Interviewer: The surface this nanobody covers is formed by helices and adjoining loops of a ubiquitin-like protein, with a hydrophobic patch flanked by charged residues.

The target is: MITAKTSSGFEIELDENIFRKDTELTEAMVFLDTDASGKCLFTAINHLLGPEGKKRLYEHLRTPEGTVALDDLAKAFGELVSCIKDGKNSASSPT

The starting nanobody, numbered sequentially along its chain, is: QVQLQESGGGLVQPGGSLRLSCAASGFTISDGRMGWFRQAPGKEREFVAASLSFIDGTNYADSVKGRFTISTDNAKNTVYLQMNSLNSGDTAVYYCAATDRAGVSLRRSSSDTYWGQGTQVTVSS

Co-folded model of the target and the binder:
């Protein structure tokens, strides 16, 4: 398990070996570039975080208006993946 | 600063082959998602191929699957596109694209996606 942090301050414990364990996660990630509907992103988030982790992320990203922006969700997911792959916290290494 | 430099474009006969190269500087390609797009005159830029090398993942547009192969050389920080069995529909400017966020689509945000200047590929008899 590693502690992953996003630039928005979301923090979660993740399995650093999940990419070797969860083929549905890695398949969803491979097909992001041809994913017009966003289905692959939502599938990847569900597999990376599980239901409770996803709930925590949505509440963290929720605006005062009560919505979660797709761009914010995609950015957070990308940062969490980078934390696992590189062992780096994406919040401390801005792009 | 991130820079992508394409090379290997040119004029080729139908059925021929070309190999495009994209040398990256300012980030490590194994940390991100690398890909190729193309744009023919009067058309929207379209996805061709992407590589997620840390999980050995590749994705291709249906129009190029089986004919084109994306690959990477992490030691040279370079991504390649081998193009075989070329036809007139492949004529376009080919762009190298990259993001340092391997979990983000190359198409989602121009602020997260870096682009090369492009290399012309022309298929004519």
């Amino acid at each position: 398990m590693i502690t992953a942090k996003t630039s928005s301050g979301f923090e979660i414990e993740l399995d650093e070996n999940i990419f070797r364990k969860d083929t549905e996660l890695t398949e969803a990630m491979v097909f992001l570039d041809t994913d017009a509907s966003g289905k692959c992103l939502f599938t990847a988030i569900n597999h990376l975080l599980g239901p409770e982790g996803k709930k925590r992320l949505y509440e963290h990203l929720r605006t005062p208006e009560g919505t979660v922006a797709l761009d914010d969700l995609a950015k957070a997911f990308g940062e969490l993946v980078s934390c696992i792959k590189d062992g780096k916290n994406s919040a401390s290494s801005p792009t | 600063q991130v820079q992508l430099q394409e090379s290997g474009g040119g004029l080729v006969q139908p059925g021929g082959s070309l190999r495009l190269s994209c040398a990256a500087s300012g980030f490590t390609i194994s940390d991100g998602r690398m890909g190729w797009f193309r744009q023919a005159p009067g058309k929207e830029r379209e996805f061709v191929a992407a590589s997620l090398s840390f999980i050995d993942g590749t994705n291709y547009a249906d129009s190029v699957k089986g004919r084109f192969t994306i690959s990477t050389d992490n030691a040279k920080n370079t991504v390649y596109l081998q193009m075989n069995s070329l036809n007139s529909g492949d004529t376009a400017v080919y762009y190298c694209a990259a993001t340092d966020r391997a979990g983000v689509s190359l198409r989602r945000s121009s602020s997260d996606t870096y682009w090369g200047q492009g290399t012309q590929v022309t298929v004519s008899s």

How firm are the answers?

Designer: Both structures and binding effects are predictions, and they may be mistaken. Each mutant is compared with the parent, the best design so far.

Interviewer: What does G103L do in CDR3?

Designer: It is computed to be unfavorable. Glycine only grazes the target's Met29, Leu32, Phe77, Gly78 and Val81, while leucine packs against all but Gly78. However, the binder's Ser30 loses its backbone hydrogen bond to target Lys85, and its Arg108 leaves target Ala74. Extra bulk may displace the binder.

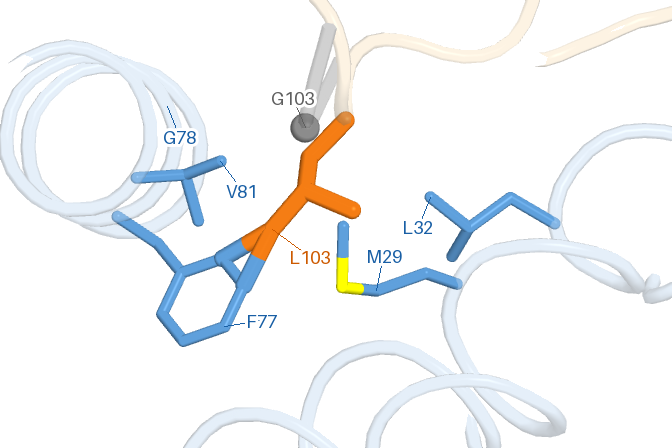
G103L beside target Met29, Leu32, Phe77 and Val81, with the old side chain gray, the new one orange and target residues blue. Each close-up shows one of several predicted models, with close polar atoms joined by dashes; the text counts only contacts that most of the models share.

Interviewer: What about G57T with A102V?

Designer: Predicted affinity is lower. In the parent, CDR2's Gly57 brushes target Val30, and CDR3's Ala102 brushes target Val81 and Ser82. Branched side chains might crowd either spot, but the mutant has no reliable pose to inspect.

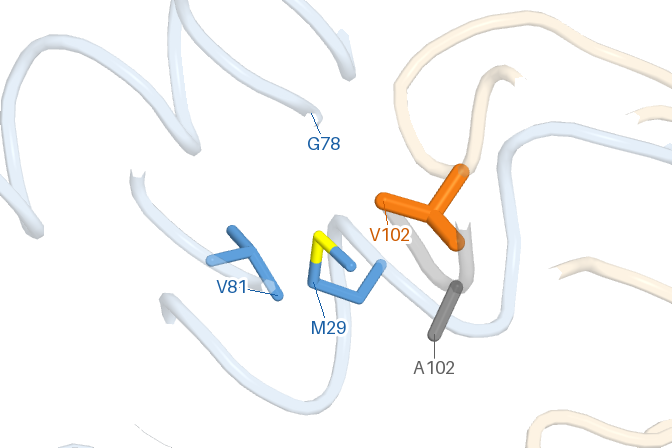
A102V near target Met29, Gly78 and Val81.

Interviewer: And V104F with D112H, both in CDR3?

Designer: The pair underperforms badly in silico. Val104 lightly touches target Leu32, Ala74 and Gly78, while Asp112 has no steady partner. The ring may not fit, though the pose is uncertain and either mutation could be responsible.

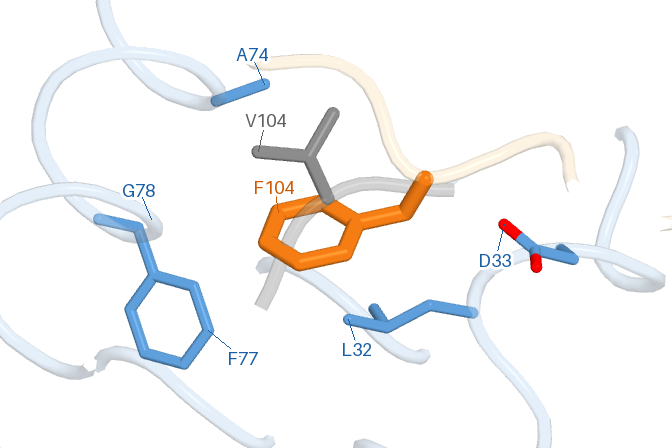
V104F near target Leu32, Ala74, Phe77 and Gly78.

Interviewer: How does A102P fare?

Designer: Predicted affinity is about the same. Proline skims target Val81 and Ser82 as alanine does. Some polar contacts disappear, including binder Arg101's salt bridge to target Glu79, apparently at little cost.

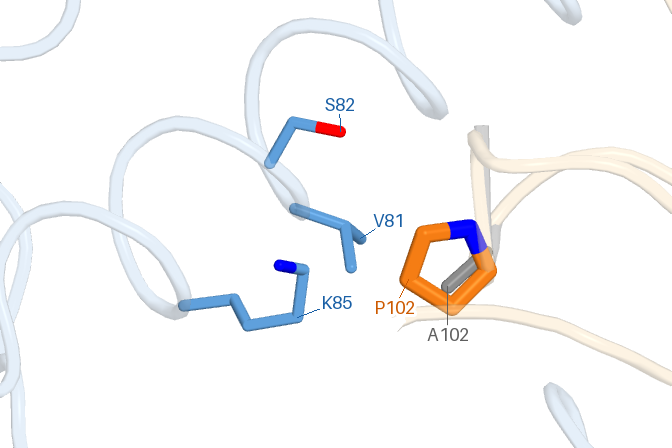
A102P near target Val81, Ser82 and Lys85.

Interviewer: What happens with D31Y and R107H?

Designer: This mutant is inferior by the score. In CDR1, tyrosine trades Asp31's salt bridge with target Lys85 for a backbone hydrogen bond, and removes a like charge near target Asp86. In CDR3, histidine keeps Arg107's bond to the target's Asp33 backbone and adds packing. Binder Arg108 also loses its salt bridge to target Asp71, so weaker charge pairing is a possible cause.

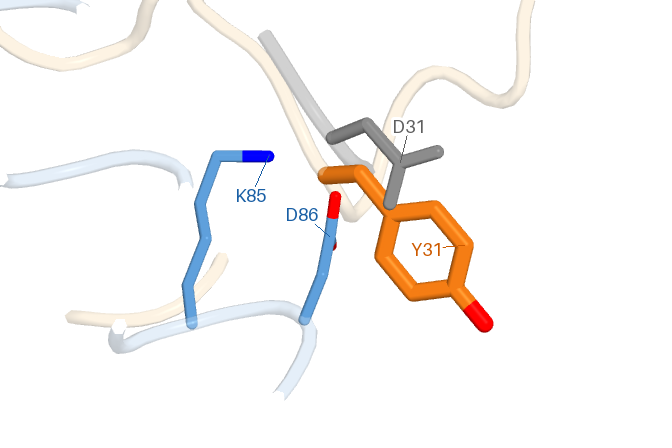
D31Y beside target Lys85 and Asp86.

Interviewer: And A102G?

Designer: It is essentially level with the parent in silico. Glycine stays in light contact with target Val81 and Ser82, and also grazes Gly78. Binder Arg101 again loses its salt bridge. The alanine's methyl seems dispensable.

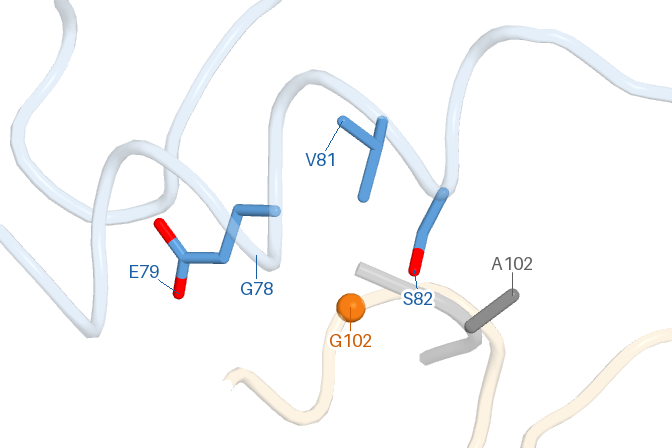
A102G near target Gly78, Val81 and Ser82, with the old binder laid onto the new pose.

Interviewer: What about F54L with S110N?

Designer: The mutant outperforms the parent in silico and replaces it. In CDR2, leucine keeps phenylalanine's packing on target Phe19 and Lys85 but releases Met29. Position 110 in CDR3 has no steady contact either way. Binder Arg101 gains a hydrogen bond to target Ser82, although it and binder Asp31 lose their salt bridges. A smaller hydrophobe may seat better, but neither mutation can take the credit alone.

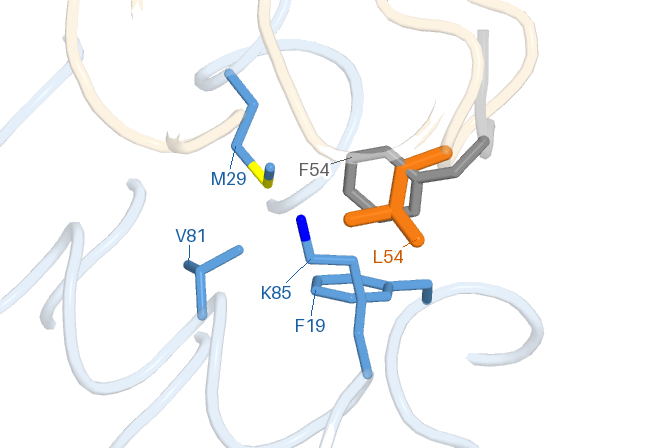
F54L among target Phe19, Met29, Val81 and Lys85.

Interviewer: What do I29V and V104G do?

Designer: Predicted affinity is much lower. CDR1's position 29 makes no steady contact before or after, and position 104 shifts its light touch from target Gly78 to Leu32. Binder Arg101 leaves target Glu79 and Ser82 for Lys75, a like charge, suggesting a displaced loop.

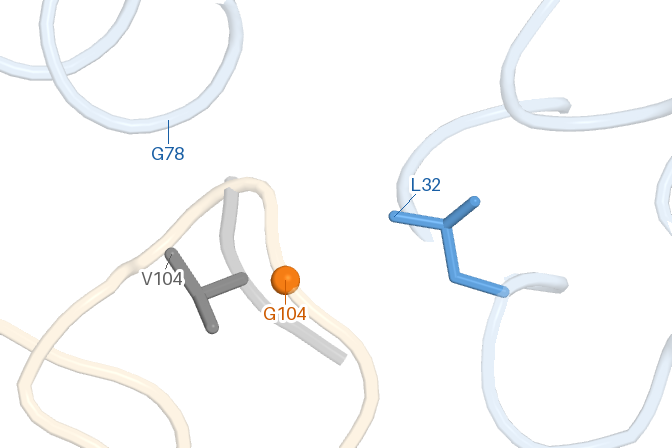
V104G near target Leu32 and Gly78.

Interviewer: And G57E with G103R?

Designer: Together they are computed to be strongly unfavorable. No dependable pose emerges. Both glycines lie against largely nonpolar target surface, at Val30 and around Met29, which plausibly suits large charged side chains poorly.

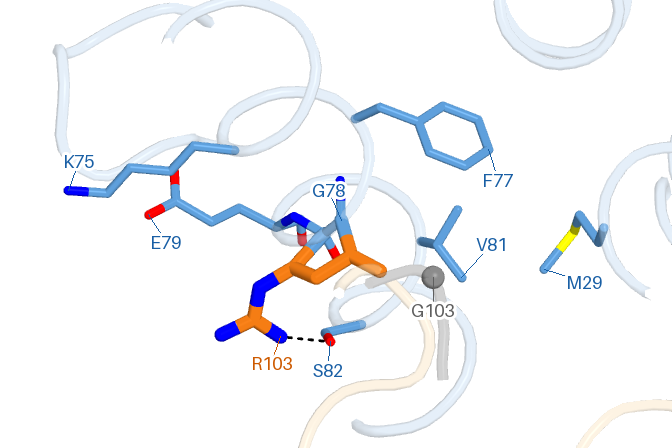
G103R near target Met29, Phe77, Gly78, Glu79 and Val81.

Interviewer: How about S105K with L106R?

Designer: The mutant is far less likely to bind, by the model, and its placement is uncertain. In the parent's CDR3, Ser105 packs on target Leu32, and both residues hydrogen-bond to target Asp33, Leu106 through its backbone. Positive charge might suit an aspartate, but long side chains may disrupt that close fit.

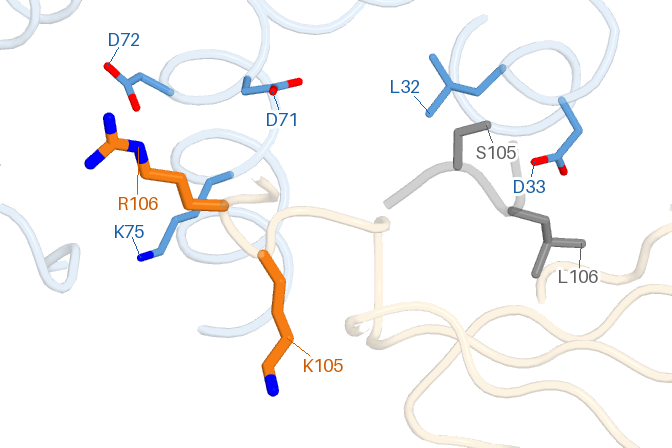
S105K and L106R near target Leu32, Asp33 and Asp71, with the mutant laid onto the parent's pose.

Interviewer: What about D31W with T58I?

Designer: The pair is far inferior by the score. Tryptophan packs on target Lys85, which this parent's aspartate only grazes, and CDR2's position 58 still just brushes target Val30. Binder Arg101 loses its bond to target Ser82, but the contacts hardly explain so large a drop.

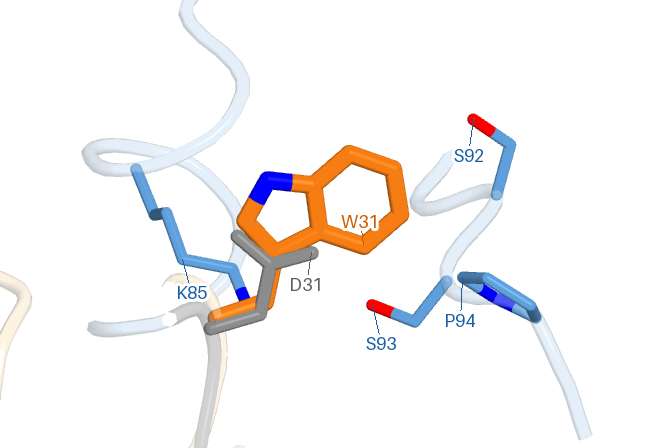
D31W near target Lys85, Ser92, Ser93 and Pro94.

Interviewer: And V104G alone?

Designer: Predicted affinity is again much lower, so I29V is not needed for such a loss. Glycine grazes target Gly78 as valine does, yet binder Arg101's bond to target Ser82 goes. Valine may help hold CDR3 in shape.

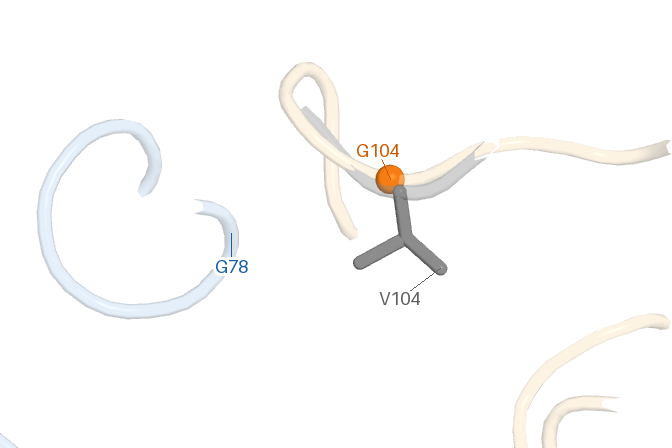
V104G beside target Gly78.

Interviewer: What does D100E do?

Designer: It is computed to be favorable, and this mutant becomes the parent. Neither acid at this CDR3 position steadily touches the target, but binder Asp31 regains its salt bridge to target Lys85. The effect is presumably indirect, perhaps through loop positioning.

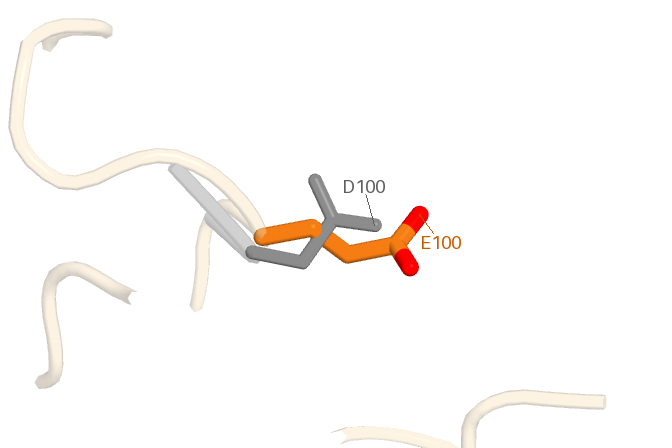
D100E, with no target residue close enough to be drawn.

Interviewer: What about R33G with N59R?

Designer: The mutant underperforms severely in silico and has no trustworthy pose. In the parent, CDR1's Arg33 forms a salt bridge with target Asp33, packs on Leu32 and hydrogen-bonds to the Met29 backbone. CDR2's Asn59 packs on target Val30 and Phe31 and bonds to Thr34 and the Val30 backbone. Disturbing either network could be costly.

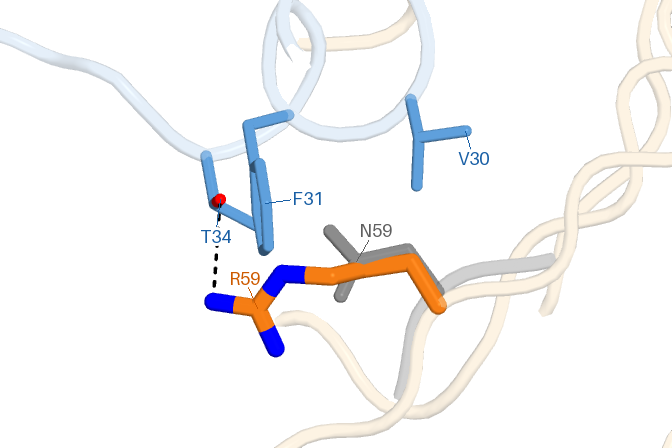
N59R near target Val30, Phe31 and Thr34.

Interviewer: And R33P?

Designer: By the model, it is much less likely to bind. Proline keeps none of the arginine's steady contacts with the target. It has no charge or hydrogen-bond donor, and may also distort CDR1.

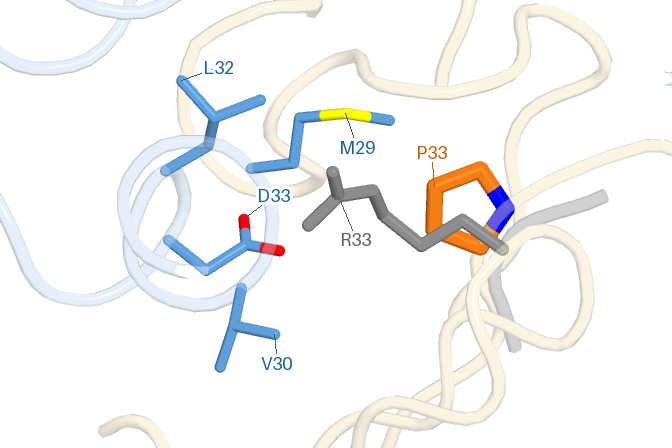
R33P near target Met29, Val30, Leu32 and Asp33.

Interviewer: How does R108E fare in CDR3?

Designer: Predicted affinity is lower. Arginine pairs with target Asp71, bonds to its backbone and packs on Ala74, whereas glutamate finds no steady partner. That fits a positive charge suiting this acidic spot.

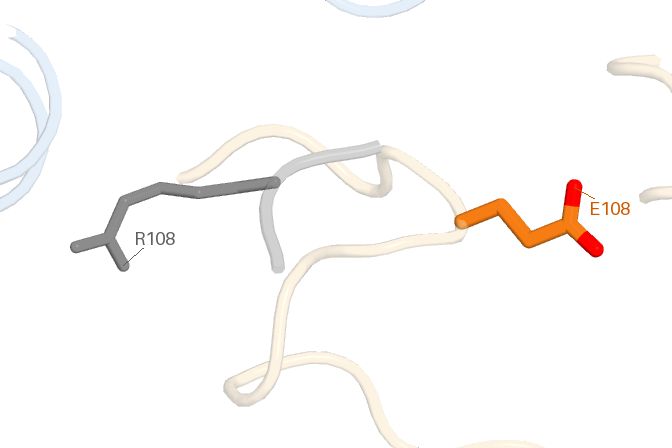
R108E, with the old binder laid onto the new pose and no target residue close enough to be drawn.

Interviewer: What about L54I with G103F?

Designer: They are computed to be highly unfavorable, leaving the pose unresolved. Isoleucine might alter Leu54's fit against target Phe19 and Lys85, and phenylalanine might crowd the patch around target Met29. The latter would agree with G103L, but the effects cannot be separated.

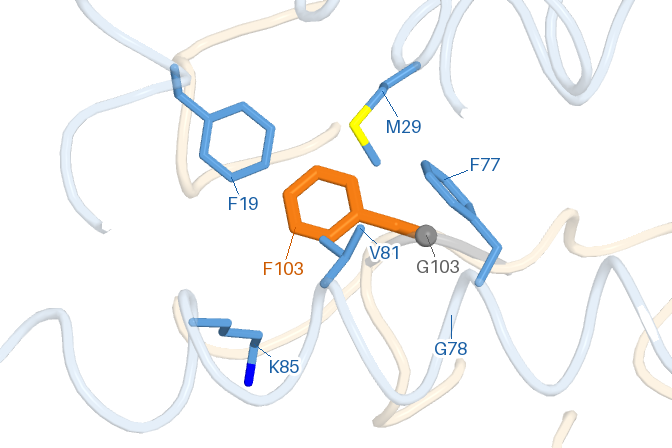
G103F among target Phe19, Met29, Phe77 and Val81.

Interviewer: And L52Y in CDR2?

Designer: It is markedly inferior by the score. Leucine packs on target Met29, while tyrosine packs on Val30 and hydrogen-bonds to its backbone and to Asp33. Those bonds apparently cannot make up for the lost hydrophobic fit.

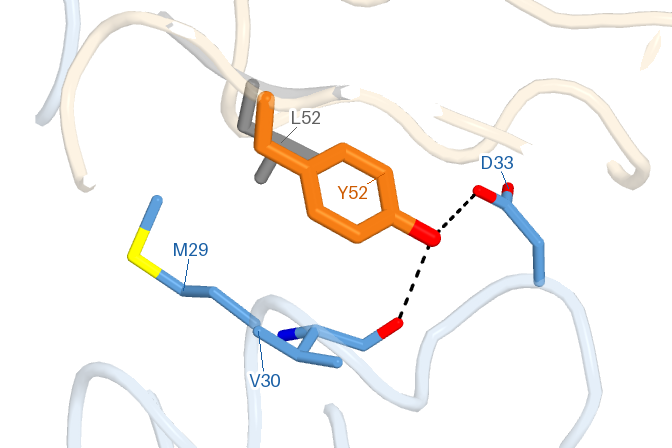
L52Y beside target Met29, Val30 and Asp33.

Interviewer: What does R101Y do?

Designer: It underperforms by a wide margin in silico. Tyrosine keeps the packing on target Gly78 and Glu79 but loses the hydrogen bond to Ser82. Losing positive charge beside Glu79 may also matter.

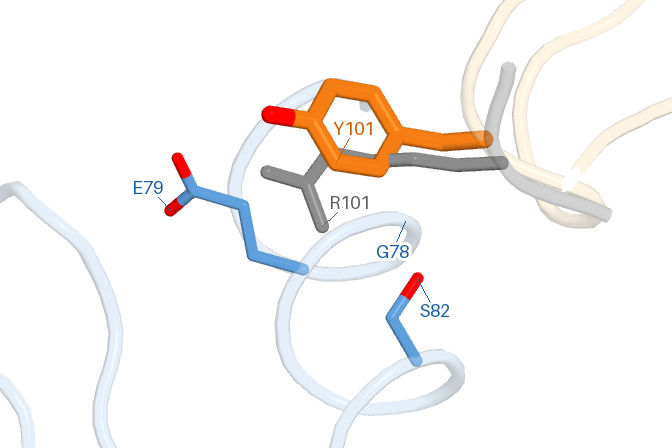
R101Y beside target Gly78, Glu79 and Ser82.

Interviewer: Which design is best overall?

Designer: The one carrying F54L, S110N and D100E. Its predicted affinity is far higher than the starting design's, and its interface is modelled with confidence.

Its sequence is: QVQLQESGGGLVQPGGSLRLSCAASGFTISDGRMGWFRQAPGKEREFVAASLSLIDGTNYADSVKGRFTISTDNAKNTVYLQMNSLNSGDTAVYYCAATERAGVSLRRSNSDTYWGQGTQVTVSS

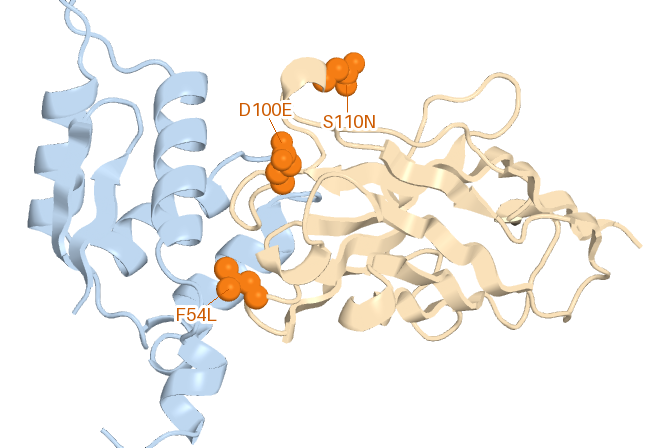
The final complex, with the target pale blue, the binder pale orange and side chains that differ from the start as orange spheres.

Interviewer: What does this target want from a binder?

Designer: The predictions favor a polar network around target Asp33, supplied by binder Arg33, Ser105, Arg107 and the Leu106 backbone, with framework Phe47 packing alongside and Asn59 bonding to target Thr34. They favor medium-sized hydrophobes, binder Leu52, Leu54 and Ile55, over target Phe19 and Met29. At the edges, binder Arg108 meets target Asp71, binder Arg101 reaches target Glu79 and Ser82, and binder Asp31 pairs with target Lys85.

Within CDR3, the predictions favor Glu100, Gly103 and Val104, and tolerate alanine, glycine or proline at 102. They argue against bulk at binder position 103, glycine at 104, tyrosine at 52 or 101, proline at 33 and negative charge at 108, even when a replacement adds contacts.